Changes to a minibinder against a Thermoanaerobacterium nucleotidyltransferase domain protein

The target was a polymerase beta nucleotidyltransferase domain-containing protein from Thermoanaerobacterium, or possibly one domain of it: MSIVVHFIICSIKFIGEKYNDIDKMVIYGSRSRGDNRKTSDIDIAVYCKDGSHKGAIYCDLDDINTLLKLDIVFIDDNTDKKLLDNINRDGVII

The starting design was a helical minibinder of 65 residues: MSRDELERELAEAMRESVKGNPKRFRIMMIAAETGEYEVLRRRLDRYVLPEDRGLIDELISRLQN

The predicted pose of the binder on its target:
């Protein structure tokens, strides 16, 4: 794992620990499967207890100092089933 | 004006002001939907056109009561 990706993953873990509202954070997509390119997006699913801090969580994730694109989704009862299937199949809890 | 009407006006004002940057709009809408108005205020300088900040700030103030 590259130093850049390691820094990003550590930053995500720190944010996951910062907010009591966060149940878990899951990396999915090409990076969780290992078929990613070096420049691939980082797909992050965030599971919240009540969602009262989604704005702050999103801002903290968006502020991570990286050129890689973070694609952030909050999982709830309205989440697309195809997306849920992808996360459940490939996701890695962080 | 009702709370629902204020929320709709805020969403419309934000959509017009952050046009062309859907990520910024999504962040602001998430914060508004959760009632995180201080998060919204912190992003005004970075995300919102200067001429629209007054309107959006006033709408936030009315939502906060």
């Amino acid at each position: 794992m590259s130093i850049v990706v390691h820094f990003i993953i550590c930053s995500i873990k720190f944010i996951g620990e910062k907010y009591n509202d966060i149940d878990k954070m899951v990396i999915y997509g090409s990076r969780s499967r290992g078929d990613n390119r070096k420049t691939s997006d980082i797909d992050i699913a965030v599971y919240c207890k009540d969602g009262s801090h989604k704005g702050a969580i999103y801002c903290d994730l968006d502020d991570i100092n990286t050129l890689l694109k973070l694609d952030i989704v909050f999982i709830d009862d309205n989440t697309d089933k195809k997306l849920l299937d992808n996360i459940n199949r490939d996701g890695v809890i962080i | 004006m009702s709370r629902d009407e204020l929320e709709r006006e805020l969403a419309e004002a934000m959509r017009e002001s952050v046009k062309g940057n859907p990520k910024r709009f999504r962040i602001m809408m998430i914060a508004a939907e959760t009632g995180e108005y201080e998060v919204l205020r912190r992003r005004l300088d970075r995300y919102v056109l200067p001429e629209d900040r007054g309107l959006i700030d006033e709408l936030i103030s009315r939502l906060q009561n």

The site centred on a target helix bearing Lys54, Gly55, Ala56, Tyr58, Cys59, Asp62 and Asp63, together with the preceding loop and nearby strand residues from Leu70 to Phe74. The binder faced it with helices 2 and 3 and the loop between them. All structures and outcomes here were computed predictions, untested by experiment. Each step changed the reference, meaning the best binder so far.

1. Arg26Ser, Ile30Ala, Glu36Asp and Val39Glu came together. On the target, Arg26 had hydrogen-bonded to the Ile72 backbone, Ile30 had touched Lys54, Tyr58 and Phe74, Glu36 had bonded to the backbone of Lys54 through Ala56, and Val39 had covered Gly55 and Ala56. Compared with the reference, predicted binding was looser. No reliable pose emerged, perhaps because the shortened side chains fell short of their partners.

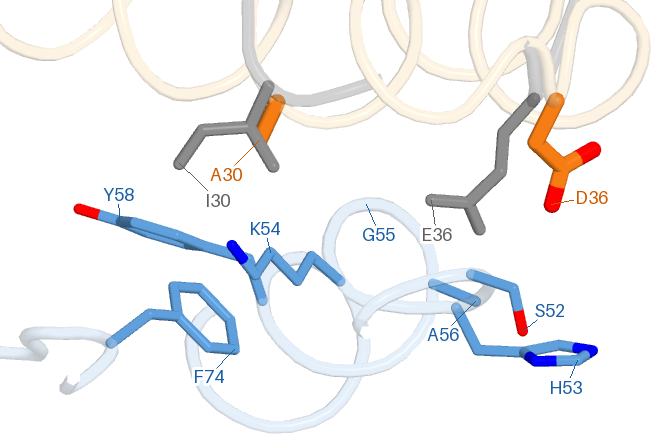
Glu36Asp and Ile30Ala overlaid on the earlier pose near target Lys54, Tyr58 and Phe74, with old side chains gray, new ones orange and target residues blue. Dashes in these pictures mark polar contacts in a single prediction; a bond that most other predictions lack is treated as absent in the text.

2. Lys23His, Ile27Leu, Val39Ile and Arg43Pro altered both contact helices. Lys23 and Ile27 had met target Tyr58 and Asp62, while Arg43 had engaged target Cys59 and Asp63. The computed verdict on binding was unfavorable. The binder's placement became uncertain; plausibly the salt bridges were missed, or proline distorted helix 3.

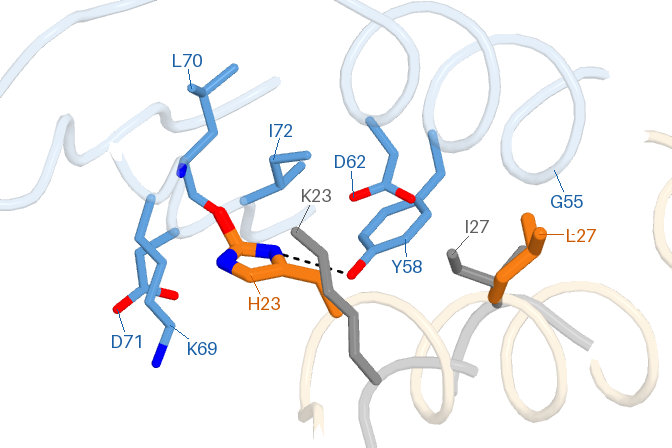
Lys23His and Ile27Leu beside target Tyr58, Asp62 and Leu70.

3. Arg26Trp, Ile27Tyr, Ala31Ser and Arg46Tyr brought aromatic rings to the interface. Ala31 had grazed target Gly55, and Arg46 had paired with target Asp63. The set was expected to lower affinity. The model could not settle on a pose, and either crowding or lost positive charge might have been responsible.

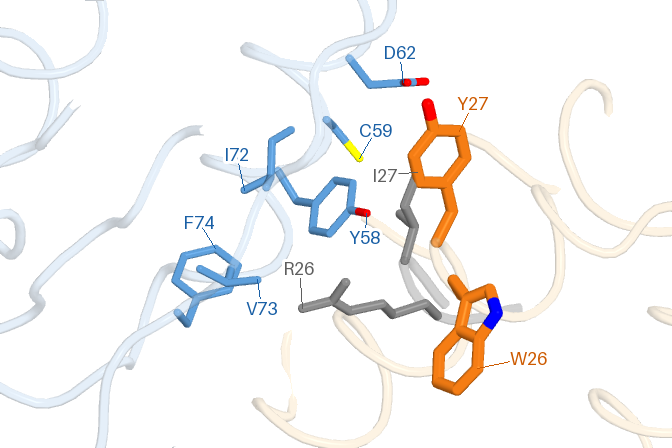
Ile27Tyr and Arg26Trp overlaid on the earlier pose near target Tyr58 and Ile72.

4. Ile27Leu and Ala31Ser were combined with Glu36Met and Arg43Ala, replacing residues that had lain along the target helix and the loop before it. Modelled binding came out weaker than the reference's. New contacts could not be assigned, but neither methionine nor alanine was likely to supply the former hydrogen bonds to the target backbone.

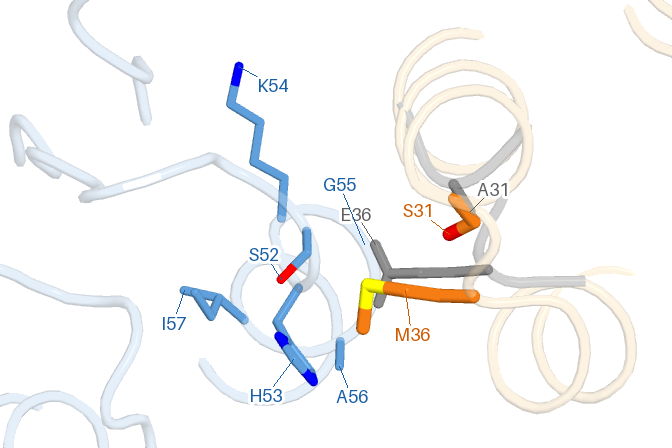
Glu36Met and Ala31Ser overlaid on the earlier pose near target His53 through Ala56.

5. Ile27Met alone changed a helix 2 residue that had rested against target Tyr58 and Asp62. The predicted effect was roughly neutral, and the change was not kept. Methionine still touched target Tyr58 and exchanged Asp62 for Cys59, suggesting some latitude in the shape of this hydrophobic side chain.

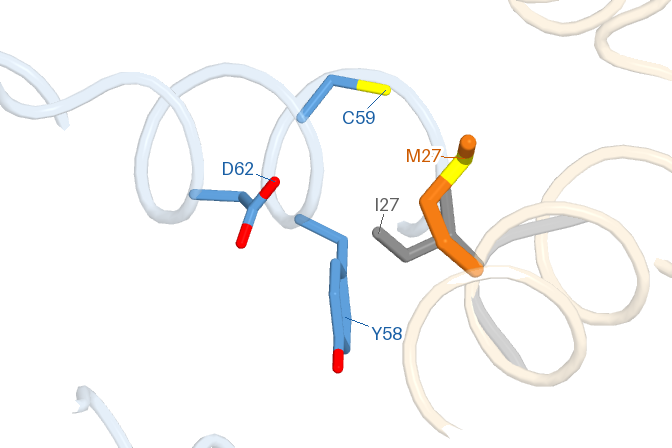
Ile27Met beside target Tyr58, Cys59 and Asp62.

6. Glu36Lys reversed the charge of the loop residue that had touched target His53 and bonded to the backbone of Lys54, Gly55 and Ala56. It was expected to reduce affinity, and it left no dependable pose. The first turn of a helix exposes backbone NH groups, so glutamate probably capped the target helix, a job lysine's side chain cannot do.

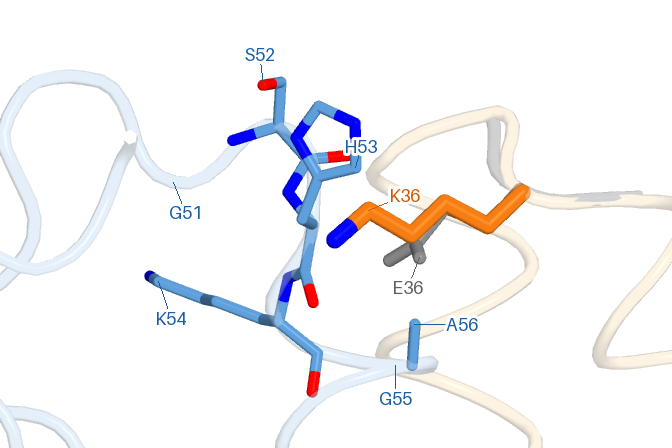
Glu36Lys overlaid on the earlier pose near target Gly51 through Ala56.

7. Ile30Asn, Glu36Trp and Val39Ser replaced the residues surrounding target Lys54 through Ala56. Against the reference, they gave looser predicted binding. The docking was unresolved; the likely costs were the lost cap and polar groups where hydrophobic ones had packed.

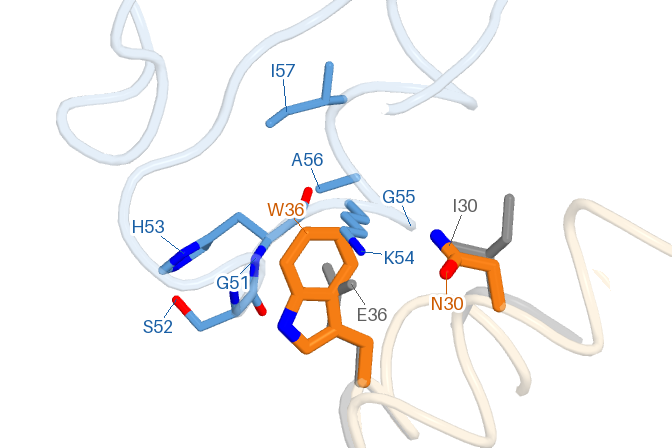
Glu36Trp and Ile30Asn overlaid on the earlier pose near target His53 through Ile57.

8. Ile27Gln, Ile30Lys, Arg43Glu and Tyr47Phe followed. Both isoleucines had leaned on target Tyr58, Arg43 had paired with target Asp63, and Tyr47 had just brushed target Asp62. The prediction was unfavorable, with no trustworthy geometry. Glutamate at 43 may have repelled the target's aspartates, while its tyrosine lost hydrophobic cover.

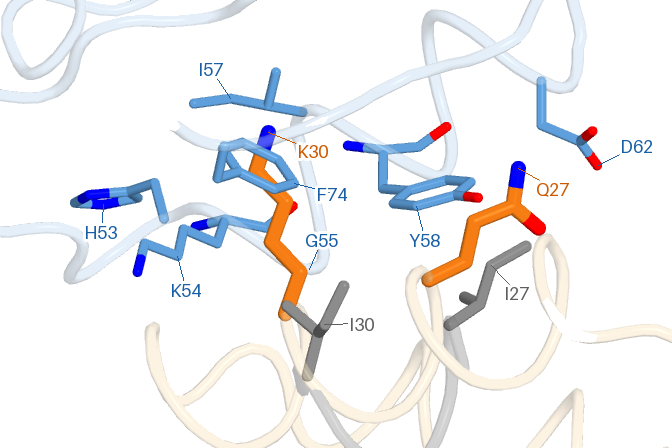
Ile30Lys and Ile27Gln overlaid on the earlier pose near target Lys54, Tyr58 and Asp62.

9. Lys23Arg came with Leu44Met and Ile56Val, in binder helices 3 and 4. Lys23 had lain against target Tyr58 and formed a salt bridge with Asp62; the others had made no lasting target contact. The set was expected to raise affinity and became the reference. Arg23 kept both interactions, packed against target Asp62 and added a hydrogen bond to the Leu70 backbone. Its branched guanidinium probably helped it bridge helix and strand, although its share of the gain was not isolated.

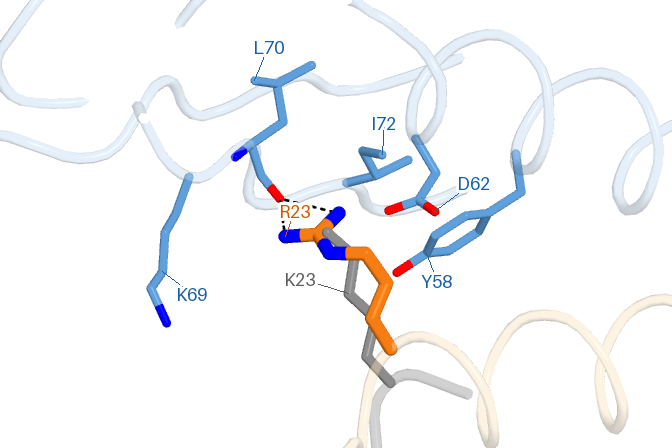
Lys23Arg beside target Tyr58, Asp62 and Leu70.

10. Arg26Glu, Ile27Glu, Val39Ser and Arg43Ile were made on this new reference. Here Arg26 had hydrogen-bonded to target Tyr58, Ile27 had touched target Tyr58, Cys59 and Asp62, and Val39 had met target Ala56. Predicted binding was far looser. No clear pose remained, plausibly because added acids and lost arginines suited the target's Asp62 and Asp63 poorly.

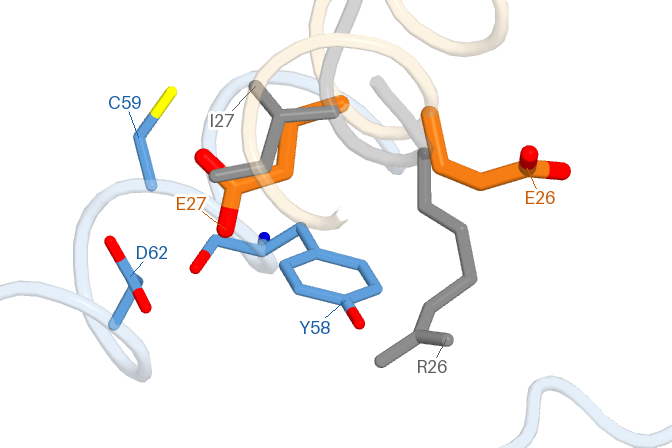
Arg26Glu and Ile27Glu overlaid on the earlier pose near target Tyr58, Cys59 and Asp62.

11. Arg23Lys, Arg26Leu and Glu36Leu replaced the hydrogen-bond partners of target Leu70, Tyr58 and the helix start, respectively. The computed verdict was strongly unfavorable. The binder could not be placed with confidence, and the inability of leucine side chains to hydrogen-bond offered a likely reason.

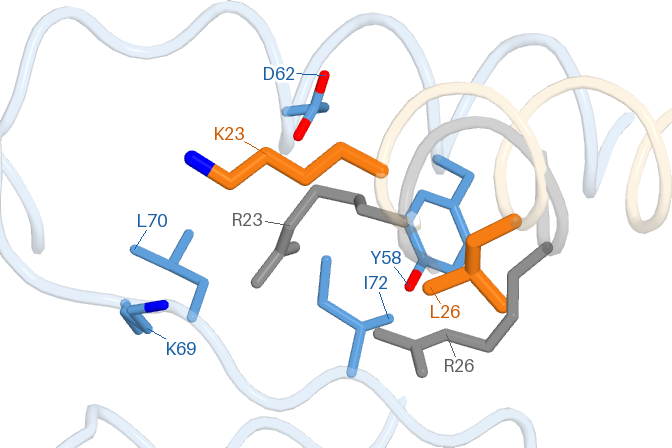
Arg23Lys and Arg26Leu overlaid on the earlier pose near target Tyr58, Asp62 and Leu70.

12. Arg26Ile, Glu36Leu, Arg43Trp and Arg46Tyr exchanged charged residues that had met the target at Tyr58, the helix start, Cys59 and Asp63. Affinity was expected to fall sharply. There was no firm pose to inspect, but hydrophobic bulk apparently could not stand in for these polar contacts.

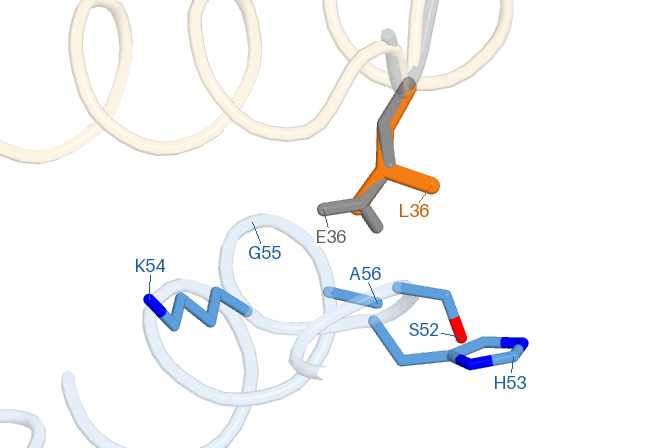
Glu36Leu overlaid on the earlier pose near target Ser52 through Ala56.

13. Glu36Trp, Val39Phe and Arg43Met changed the presumed cap and the residues against target Ala56, Cys59 and Asp63. Modelled binding was much weaker than the reference's, and the arrangement was uncertain. Besides removing polar contacts, the changes may have put large rings where the target helix left little room.

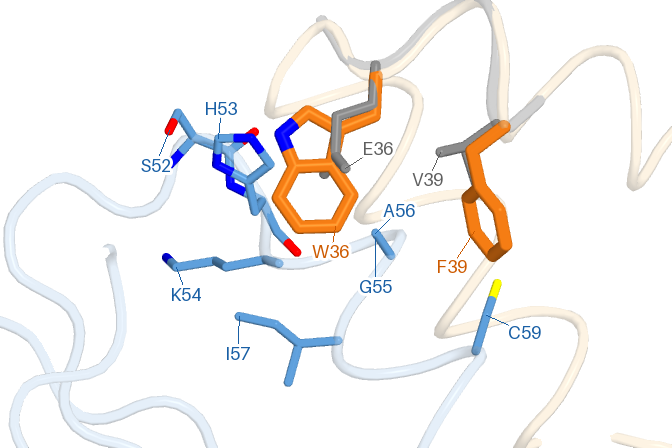
Glu36Trp and Val39Phe overlaid on the earlier pose near target Gly55, Ala56 and Cys59.

14. Met14Ala shortened a helix 1 residue that had no persistent contact with the target. The predicted result was strongly unfavorable, with no convincing pose. The contacts did not explain this; an indirect effect on the binder's fold, dependent on the surrounding sequence, was possible.

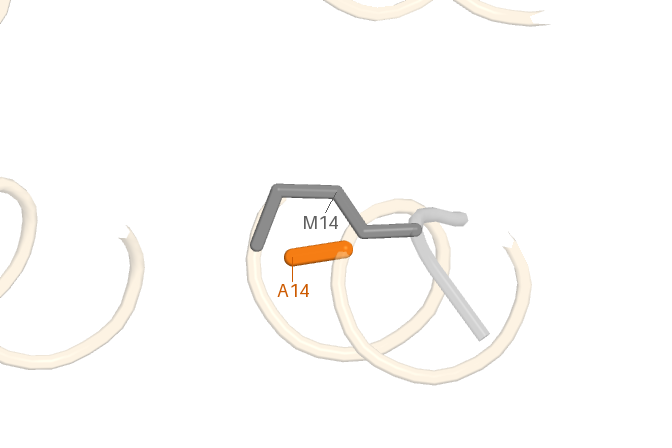
Met14Ala, with no target residue close enough to draw.

15. Ile30Arg, Thr34Ser, Glu36Asp and Val39Ile clustered around the start of the target helix, where Ile30 and Thr34 had both touched target Lys54. They were expected to lower affinity greatly. No secure pose was found. Arginine beside the target's lysine may have been repelled, and aspartate may have been too short to cap the helix.

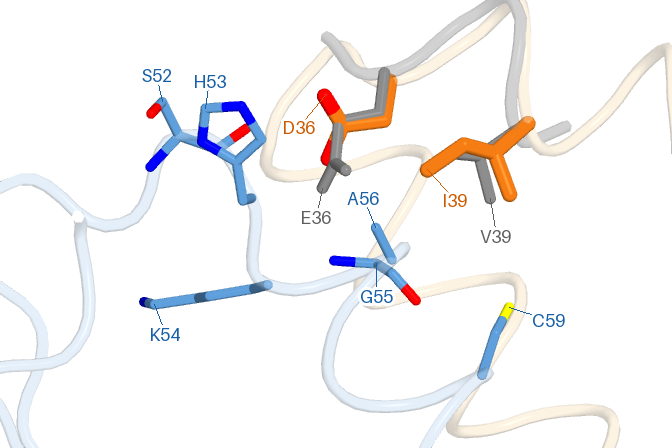
Glu36Asp and Val39Ile overlaid on the earlier pose near target Lys54, Gly55 and Ala56.

16. Asp45Phe replaced a helix 3 residue that had not consistently touched the target. Relative to the reference, predicted binding was looser. Phe45 made no lasting contact either, but Arg23 lost its packing against target Tyr58 and Asp62, suggesting an indirect shift at the interface.

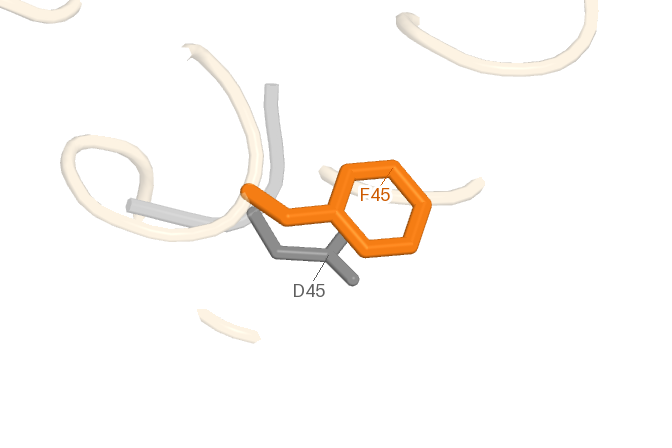
Asp45Phe, with no target residue in drawing range.

17. Met14Ala and Asp45Phe were tried together with Gly20Asn, in a binder loop, and Ser61Arg, in helix 4. None of the old residues had steadily touched the target. The computed verdict was favorable, and all four entered the reference. The new residues also stayed off the interface, but Val39 regained target Gly55 and Arg43 added a salt bridge to target Asp62. The binder may have seated differently. Two changes that had hurt separately were thus accommodated in this combination, for reasons the contacts did not reveal.

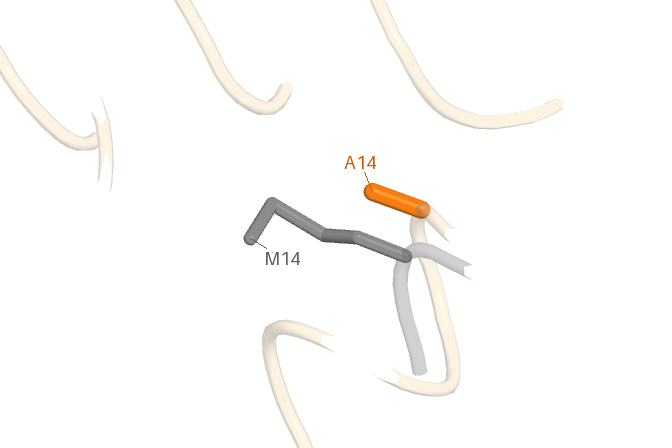
Met14Ala, with the old binder overlaid on the new pose and no target residue nearby.

18. Phe25Leu changed a helix 2 residue with no sustained target contact. It was expected to raise affinity and was carried forward. Leu25 gained no contact, and Arg23 lost its packing against target Asp62 while keeping the salt bridge. The contacts left the gain unexplained, though better packing within the binder was conceivable.

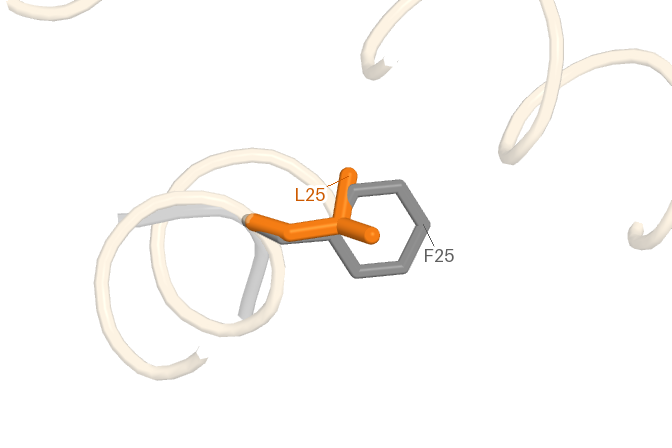
Phe25Leu, with no target residue near enough to show.

19. Ile30Asp, Thr34Trp, Glu36Asn and Arg46Asn replaced residues that had met the target at Tyr58, Lys54, the helix start and Asp63. Predicted binding was far looser than the reference's. No pose could be trusted, probably because hydrophobic packing, the charged cap and a salt bridge were disturbed at once.

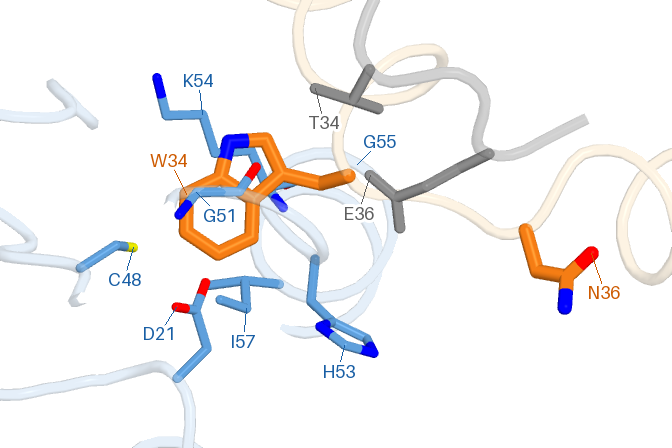
Glu36Asn and Thr34Trp overlaid on the earlier pose near target His53, Lys54 and Gly55.

The best design was the one from step 18: MSRDELERELAEAARESVKNNPRRLRIMMIAAETGEYEVLRRRMFRYVLPEDRGLVDELIRRLQN

It carried Met14Ala, Gly20Asn, Lys23Arg, Phe25Leu, Leu44Met, Asp45Phe, Ile56Val and Ser61Arg. Its interface was confidently modelled, and it was predicted to bind far better than the start.

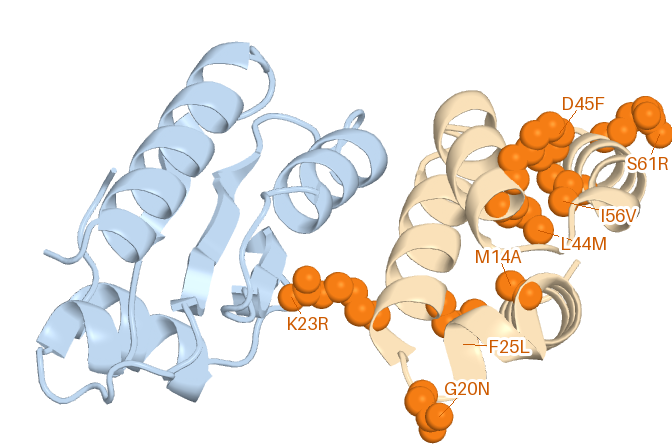
The whole final complex, with the target pale blue, the binder pale orange and side chains that differ from the start as orange spheres.

The predictions favored a binder that met both ends of the target's helical site with polar groups and covered the middle with hydrophobic ones. At the helix start they favored glutamate at binder position 36, bonded to the backbone of target Lys54 through Ala56, with the compact Thr34 and Val39 alongside. At the acidic end they favored arginines at 23, 43 and 46, facing target Asp62 and Asp63, with Arg23 also reaching target Leu70. In between, binder Ile27, Ile30 and Arg26 surrounded target Tyr58, and methionine served about equally at 27.

The predictions disfavored every variant that replaced Glu36, as well as combinations that removed the arginines, put acids near the target's aspartates, or made the hydrophobic contacts polar or aromatic. Of these interface losses only Glu36Lys was tested alone, so the other preferences remained inferences. Positions away from the target also mattered: seven of the eight retained changes made no steady contact with it, and some were favored only in combination.